Binder design against a DUF1934 domain-containing protein

How can a small helical protein cover a surface that is both oily and acidic? That is the problem posed by this site on a DUF1934 domain-containing protein from Exiguobacterium, whose strands and loops mix methionines and tyrosines with aspartates and glutamates. Nonpolar groups gain from being buried, while charged groups pay for any water they lose. Every structure and every effect on binding described here is computed, not measured.

The target sequence is: MAIEPLRVRVQQTTRMSDMPESIELSADGLYYPLKTGFILMFDQQQEDGAVPTTIKYTPERLALICKGPIEMNHSFIEGRFTQSLYKNPYMSMTMATTTSRLDVSEESCTFVYELSMNEEDVGIYEVRVTWTFEGGEE

The starting design, a 70-residue minibinder, is: MDYFLKLYVMGLQSKHQKSKKLPVEEGNKRRRKVIRIIDLILAAPGLPDDLRELLTNFKAEILQYMKDHN

Backbone model:
């Protein structure tokens, strides 16, 4: 049995809480409904090229998975400290977060976390991802 | 530079500015930690020249601050 994904337009905004600057991107993506969550797949178009990205949500865990030039598989769980290995073409580092907020709906997710890399705490980050189901009415 | 690394470096810069409000000894512990992370990145093979220059200049800024407030 094949699971047929839904086409979506994805918008992602990442910002540090106490700074006005943000990084915004948009991409076409695929949305796979699950019984109690979803899988969202899209390519982040960055300065150095595309980063294949998967967001997998199962209540109450959001996994952010990147493959290719950025490699990571990090889980965000509200109220919890979690760790993973972050790699890019230049280096690897231990990524650690304490997630203060995880809000997920059918068309968006927001996760807010305090970030440490190699035990250096740098601040609080907010990622908001929204997706719009692209027309199936034809 | 990837967006995650860019945001991380901006976070380190913000942390340096905030450390200036701490007692000198406590601030210097944080500054030395930031320098260790910068050195880790600078040791990476194939680091792009513009990122190398950015981090080298940032490290020099931190070291100068520590010298000026010793």
């Amino acid at each position: 049995m094949a699971i047929e994904p839904l086409r979506v337009r994805v918008q992602q905004t990442t910002r540090m809480s106490d700074m006005p600057e943000s990084i915004e991107l948009s991409a076409d993506g695929l949305y796979y409904p699950l019984k109690t969550g979803f899988i969202l797949m899209f390519d982040q178009q960055q300065e150095d090229g595309a980063v294949p990205t998967t967001i997998k949500y199962t209540p109450e865990r959001l996994a952010l998975i990147c493959k290719g030039p950025i490699e990571m598989n990090h889980s965000f769980i509200e109220g919890r400290f979690t760790q993973s290995l972050y790699k890019n073409p230049y280096m690897s580092m231990t990524m650690a977060t304490t997630t203060s907020r995880l809000d997920v709906s059918e068309e968006s997710c927001t996760f807010v976390y305090e970030l440490s890399m190699n035990e250096e705490d740098v601040g609080i980050y907010e990622v908001r991802v929204t997706w719009t189901f692209e027309g199936g009415e034809e | 530079m990837d967006y995650f690394l860019k945001l991380y470096v901006m976070g380190l810069q913000s942390k340096h500015q905030k450390s200036k409000k701490l007692p000198v000894e406590e601030g210097n512990k944080r500054r030395r930690k930031v320098i260790r992370i910068i050195d880790l990145i600078l040791a990476a093979p194939g680091l792009p020249d513009d990122l190398r220059e950015l981090l080298t200049n940032f490290k020099a800024e931190i070291l100068q601050y520590m010298k000026d407030h010793n």

The binder's first helix lies across the target's strands, while its second helix and the following loop reach target Glu120, Met91 and Tyr90. Each step applies one or more swaps to the best design so far.

What does p.Lys18Arg do on the first helix? It is predicted to bind better, and becomes the best design so far. Lysine forms a salt bridge with target Asp18; arginine keeps it and adds a hydrogen bond to the backbone of target Val122. Its broad guanidinium group probably helps by serving both partners. Elsewhere, binder Tyr3 gains hydrogen bonds to target Gln12 and Thr14, while binder Leu12 loses touch with Val122.

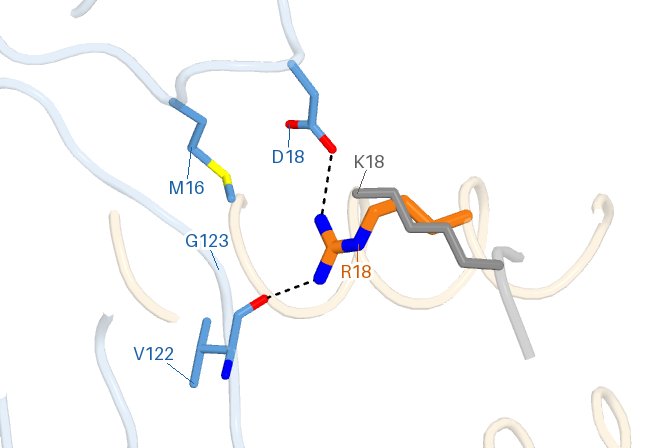
The p.Lys18Arg swap, with the old side chain gray, the new one orange, and target Met16, Asp18, Val122 and Gly123 blue. Dashes in these pictures mark polar contacts in a single prediction; the description keeps to bonds found in a majority of the models.

How does p.Leu47Phe fare in the loop after the second helix? Predicted affinity is about the same, so leucine stays. Leucine rests against target Tyr90, and phenylalanine reaches target Met91 as well. The extra nonpolar contact brings no evident benefit.

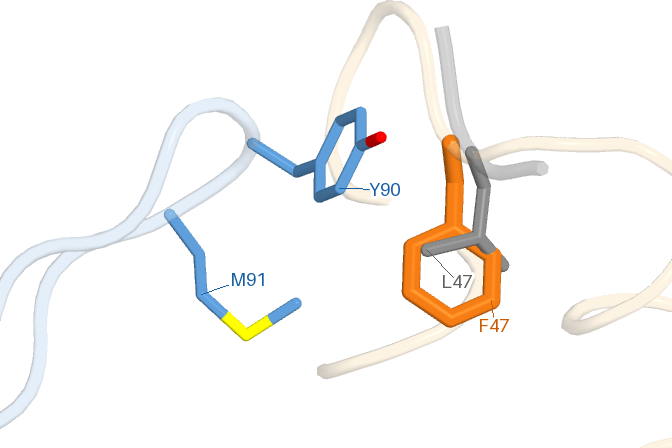
The p.Leu47Phe swap beside target Tyr90 and Met91.

What happens with p.Lys15Gly? The design is predicted to bind far worse, and the swap is dropped. From the first helix, Lys15 forms a salt bridge with target Asp121 and a hydrogen bond to its backbone. Glycine makes no lasting contact. Losing that charge pair is a likely cause, and glycine's flexibility may also loosen the helix.

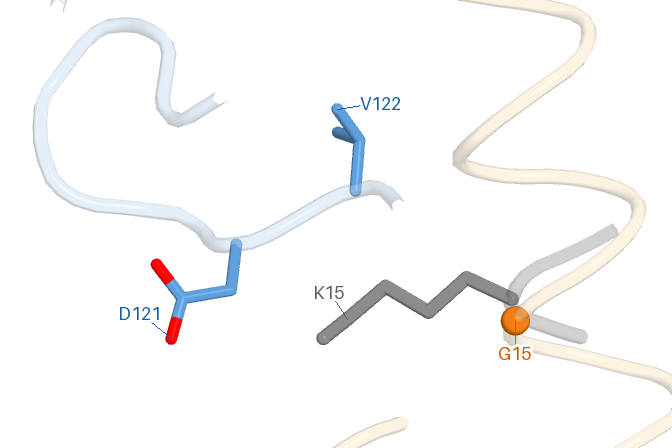
The p.Lys15Gly swap beside target Asp121 and Val122.

What comes of p.Met1Gly + p.Phe4Trp + p.Gly46Lys? Predicted affinity is lower, and none of the swaps is kept. On the first helix, Phe4 sits against target Tyr86, Met95 and Met117; tryptophan keeps Tyr86 but trades those methionines for target Leu64 and Met72. Binder residue 1 loses its backbone hydrogen bond to target Glu47, and binder loop residue 46 only grazes target Tyr90 in either form. The larger ring may fit less well, but its effect cannot be separated from the others.

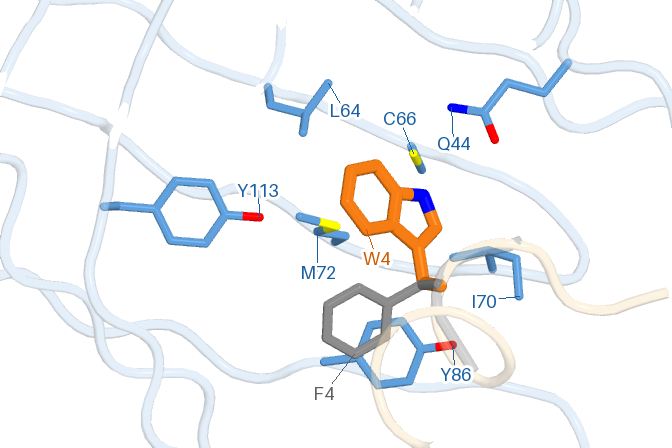
The p.Phe4Trp swap with target residues including Leu64, Met72 and Tyr86.

Does p.Ile41Val matter on the second helix? Predicted binding is essentially unchanged, and isoleucine remains. Both branched side chains touch target Met91, which suggests that this contact can spare a methyl group.

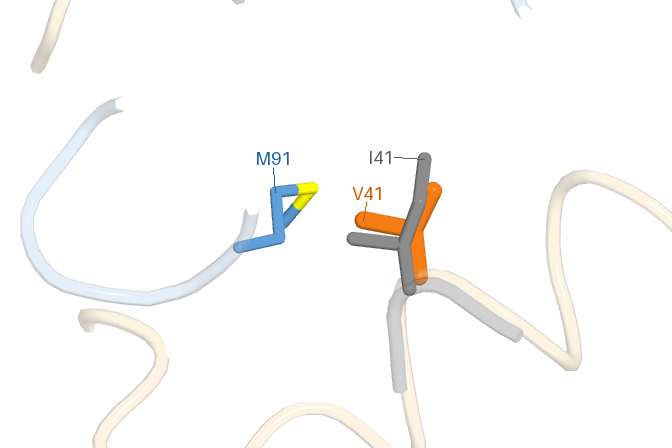
The p.Ile41Val swap beside target Met91.

How does the first helix take p.Tyr3Ile + p.Met10Tyr + p.Ser14Trp? This variant is predicted to bind far worse and is set aside. Ile3 still meets target Ile23 and Gln46, but lacks tyrosine's contact with target Leu25 and its hydrogen bonds to Gln12 and Thr14. Binder residue 10 moves from target Ile23 to Met19. Trp14 lies against target Asp18 without serine's hydrogen bond, and binder Arg18 loses its bond to target Val122. The combined loss of polar contacts is a plausible cause, with no single swap clearly responsible.

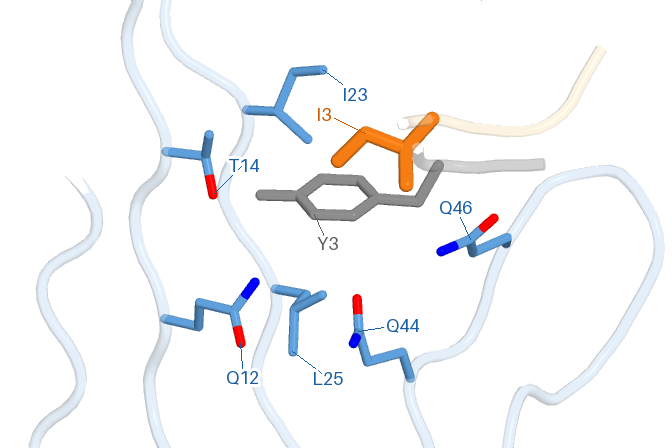
The p.Tyr3Ile swap with target residues including Gln12, Thr14, Ile23, Leu25 and Gln46.

What about p.Tyr3Lys alone? It lowers predicted affinity, so tyrosine stays. Lysine preserves the contacts with target Ile23 and Gln46, including the backbone hydrogen bond, but misses target Leu25, Gln12 and Thr14. A flexible chain apparently cannot replace a ring that offers both a broad face and a well-placed hydroxyl.

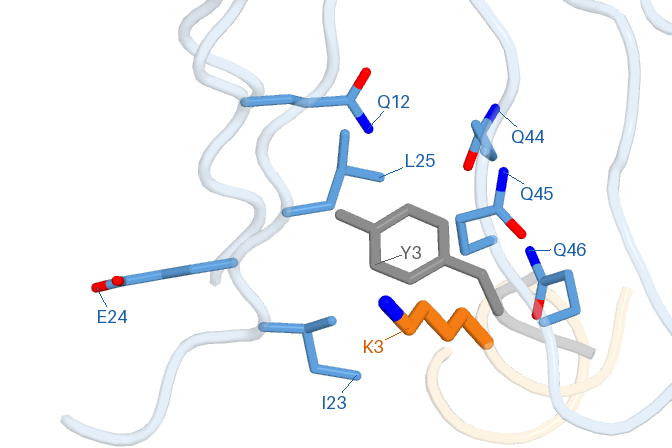
The p.Tyr3Lys swap with target residues including Gln12, Ile23, Leu25 and Gln46.

Where does p.Ser14Lys + p.Lys15His + p.Pro48Tyr lead? Predicted affinity is far lower, and the swaps are discarded. Beforehand, binder Ser14 touches target Met16 and Met19 and hydrogen-bonds to Asp18, binder Lys15 pairs with target Asp121, and Pro48 in the binder's loop leans on target Tyr90. The variant cannot be placed reliably on the target, so there are no new contacts to explain the result.

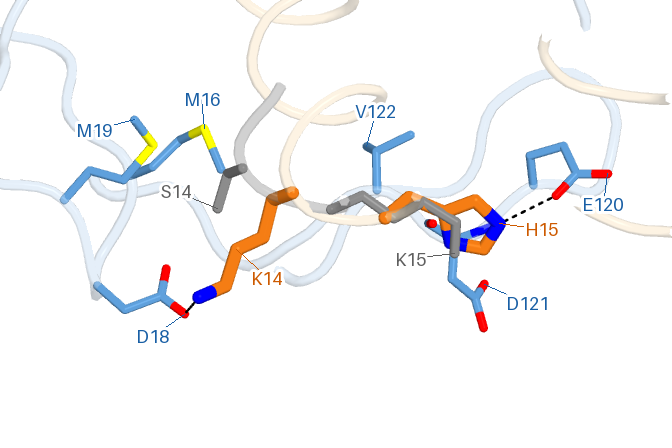
The p.Ser14Lys + p.Lys15His swaps with target residues including Met16, Asp18, Met19 and Asp121.

What is the effect of p.Leu5Met on the first helix? The design is predicted to bind far better, and Met5 joins Arg18 in the best design so far. Leucine only brushes target Tyr86 and Asn88, whereas methionine settles against target Tyr86 and Met93. Binder Leu51 also comes into contact with target Tyr90. A longer, unbranched side chain may adapt more easily to this patch and let neighbouring parts of the binder sit closer.

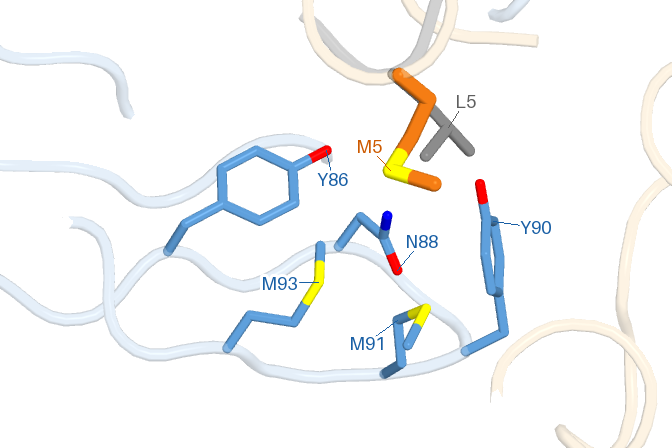
The p.Leu5Met swap among target Tyr86, Asn88, Tyr90, Met91 and Met93.

How does p.Gly11Ser + p.Ser14Arg + p.Leu47Tyr compare? It is predicted to bind far worse and is not kept. Before the swaps, binder Gly11 on the first helix skims target Met16, Val122 and Tyr125, binder Ser14 bonds to target Asp18, and binder Leu47 touches target Tyr90. Afterwards, no trustworthy arrangement of the complex emerges. Tryptophan, lysine and arginine at position 14 all accompany large losses, hinting at limited room, though each comes with other swaps.

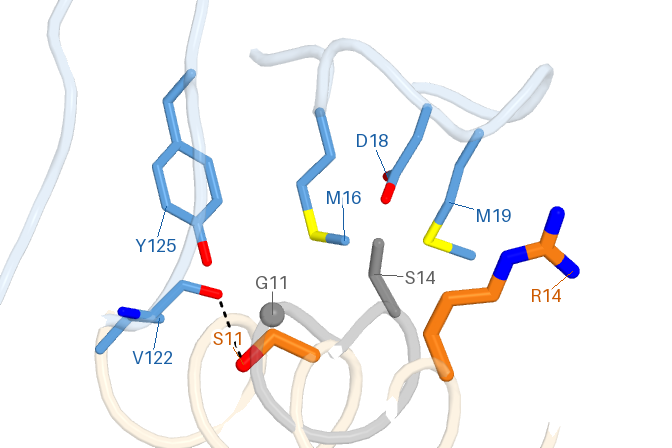
The p.Gly11Ser + p.Ser14Arg swaps among target Met16, Asp18, Met19, Val122 and Tyr125.

What does p.Phe4Thr do? Predicted affinity falls, and the best design so far keeps phenylalanine. Threonine touches target Tyr86 but not Met95 or Met117, so lost nonpolar contact probably accounts for the drop in this setting. Binder Lys6 gains a salt bridge with target Glu47, and binder Met1 a backbone hydrogen bond to target Asp48, without making up the difference.

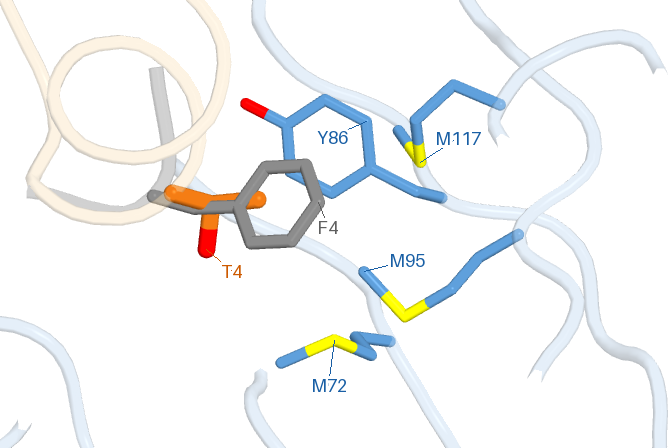
The p.Phe4Thr swap among target Met72, Tyr86, Met95 and Met117.

What follows from p.Tyr3Asn + p.Phe4Ile + p.Arg18Lys? The combination is predicted to bind worse and is left behind. Asn3 lacks tyrosine's hydrogen bond to target Gln12, and Ile4 exchanges target Met95 and Met117 for Met72. Lys18 holds the salt bridge with target Asp18 but not the bond to Val122, while binder Ser14 lets go of target Met16 and Asp18. The result agrees with earlier single swaps at these positions, although the share of each is unknown.

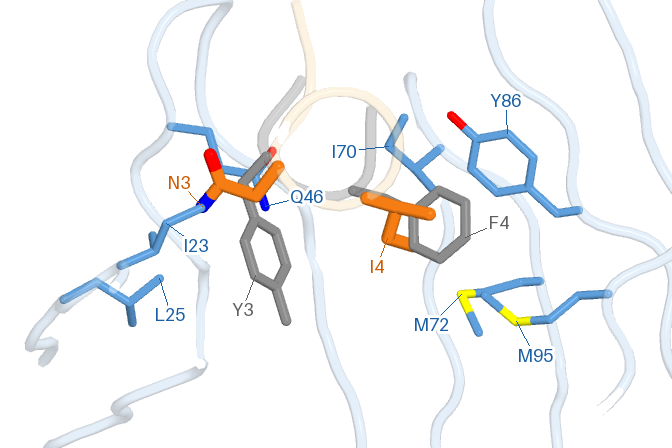
The p.Tyr3Asn + p.Phe4Ile swaps with target residues including Ile23, Gln46, Met72, Tyr86 and Met95.

How does p.Leu51Ser fare on the third helix? Its predicted affinity is lower, so leucine remains. Leucine lies against target Tyr90, while the small, polar serine finds no steady partner. Binder Lys6 also loses contact with target Ile23. The ring of Tyr90 seems to favor nonpolar cover from position 51.

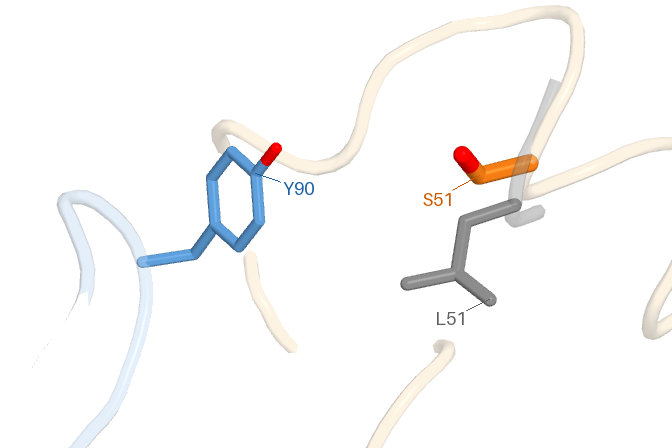
The p.Leu51Ser swap beside target Tyr90.

What happens with p.Met1Phe + p.Tyr3Glu + p.Leu51Glu? Predicted binding is far worse, and nothing is carried forward. Phe1 loses the backbone hydrogen bond to target Glu47, and Glu51 leaves target Tyr90. Glu3 merely touches target Gln46, giving up the hydrogen bonds and the contact with target Ile23. Adding carboxylates to a binder that faces an acidic surface may compound these losses, but this step cannot separate charge from shape.

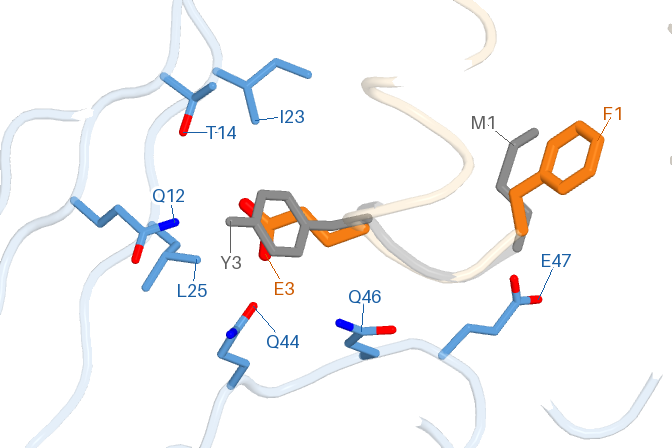
The p.Met1Phe + p.Tyr3Glu swaps with target residues including Gln12, Ile23, Gln46 and Glu47.

What comes of p.Met5Tyr? The design is predicted to bind far worse, so methionine stays. Tyrosine keeps the contact with target Met93 but meets Met91 in place of Tyr86, and binder Leu51 comes away from target Tyr90. A new salt bridge from binder Arg36 to target Glu120 does not compensate. Like leucine, the rigid ring may keep the binder from seating as it does with methionine.

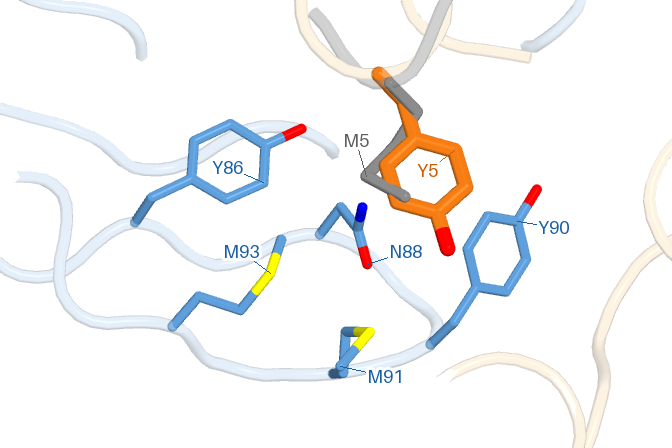
The p.Met5Tyr swap among target Tyr86, Asn88, Tyr90, Met91 and Met93.

What does p.Ala44Ser do in the loop after the second helix? Predicted affinity holds about level, and alanine is retained. Both small residues rest on target Tyr90, and the added hydroxyl finds no new partner on the target.

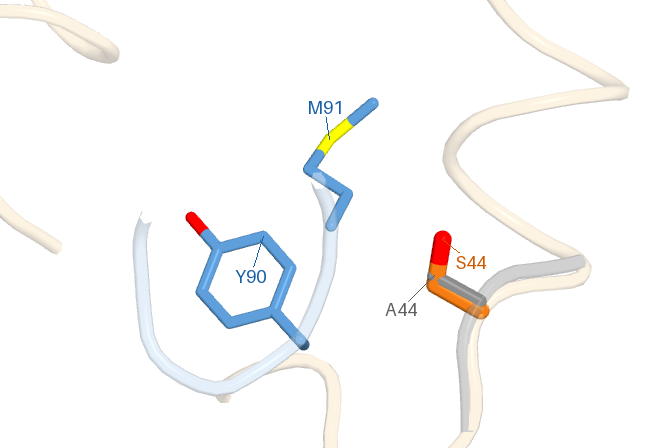
The p.Ala44Ser swap beside target Tyr90 and Met91.

How does p.Phe4Thr + p.Lys33Gly + p.Ile37Ser compare? It is predicted to bind better, and all three swaps are kept. Thr4 again touches only target Tyr86. On the second helix, residue 33 hardly reaches target Glu120 before or after, and Ser37 largely gives up isoleucine's contact with it. Binder Arg36 now forms a salt bridge with Glu120, binder Leu40 meets target Asn118, and binder Lys15 lies more snugly against target Asp121. Meanwhile, binder Met5 loses its contacts with target Tyr86 and Met93, and binder Met10 leaves target Ile23.

Since p.Phe4Thr alone lowers predicted affinity, the gain appears to depend on one or both second-helix swaps. Smaller side chains there may let the binder shift toward Glu120. The salt bridge is unlikely to be the whole explanation, because it also appears with p.Met5Tyr.

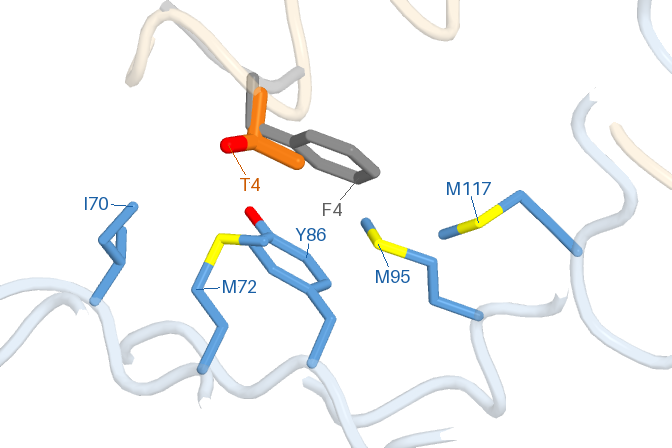
The p.Phe4Thr swap among target Ile70, Met72, Tyr86, Met95 and Met117.

Which design is best overall? It carries p.Phe4Thr + p.Leu5Met + p.Lys18Arg + p.Lys33Gly + p.Ile37Ser. It is predicted to bind far better than the starting design, and its interface is modelled with confidence.

Its sequence is: MDYTMKLYVMGLQSKHQRSKKLPVEEGNKRRRGVIRSIDLILAAPGLPDDLRELLTNFKAEILQYMKDHN

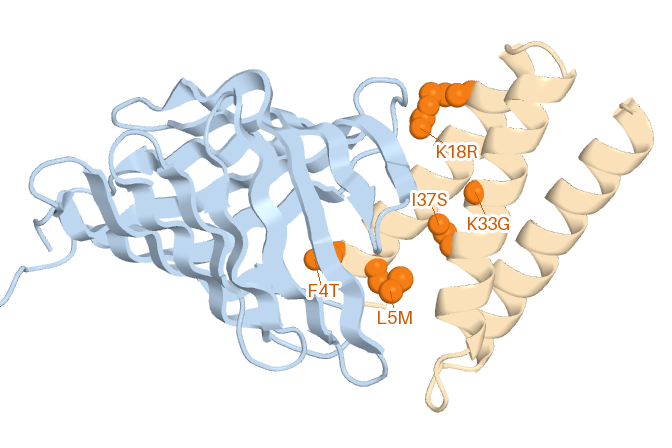
The whole final complex, with the target pale blue, the binder pale orange and side chains that differ from the start as orange spheres.

What does this target want from a binder? The predictions favor a first helix that combines nonpolar cover with well-placed positive charges. That means tyrosine at binder position 3 against target Ile23, Leu25 and Gln46, lysine at 15 for target Asp121, and arginine at 18 for target Asp18 and the Val122 backbone. Methionine is preferred to leucine or tyrosine at 5, although its direct contacts do not persist in the best design. Binder Asp2, Leu7 and Tyr8 also sit in the interface, but no swap tests them.

Beyond that helix, the predictions favor leucine at binder position 51 against target Tyr90, and tolerate the modest swaps tried at 41, 44 and 47. Position 4 depends on its setting: phenylalanine beats threonine as a single swap, yet threonine belongs to the best design alongside small residues at 33 and 37. The predictions argue against replacing binder Tyr3, stripping away Lys15, putting tyrosine at 5 or making 51 polar. They also caution against bulky residues at 14 and added acidic groups at 3 and 51, though that evidence comes only from combined swaps.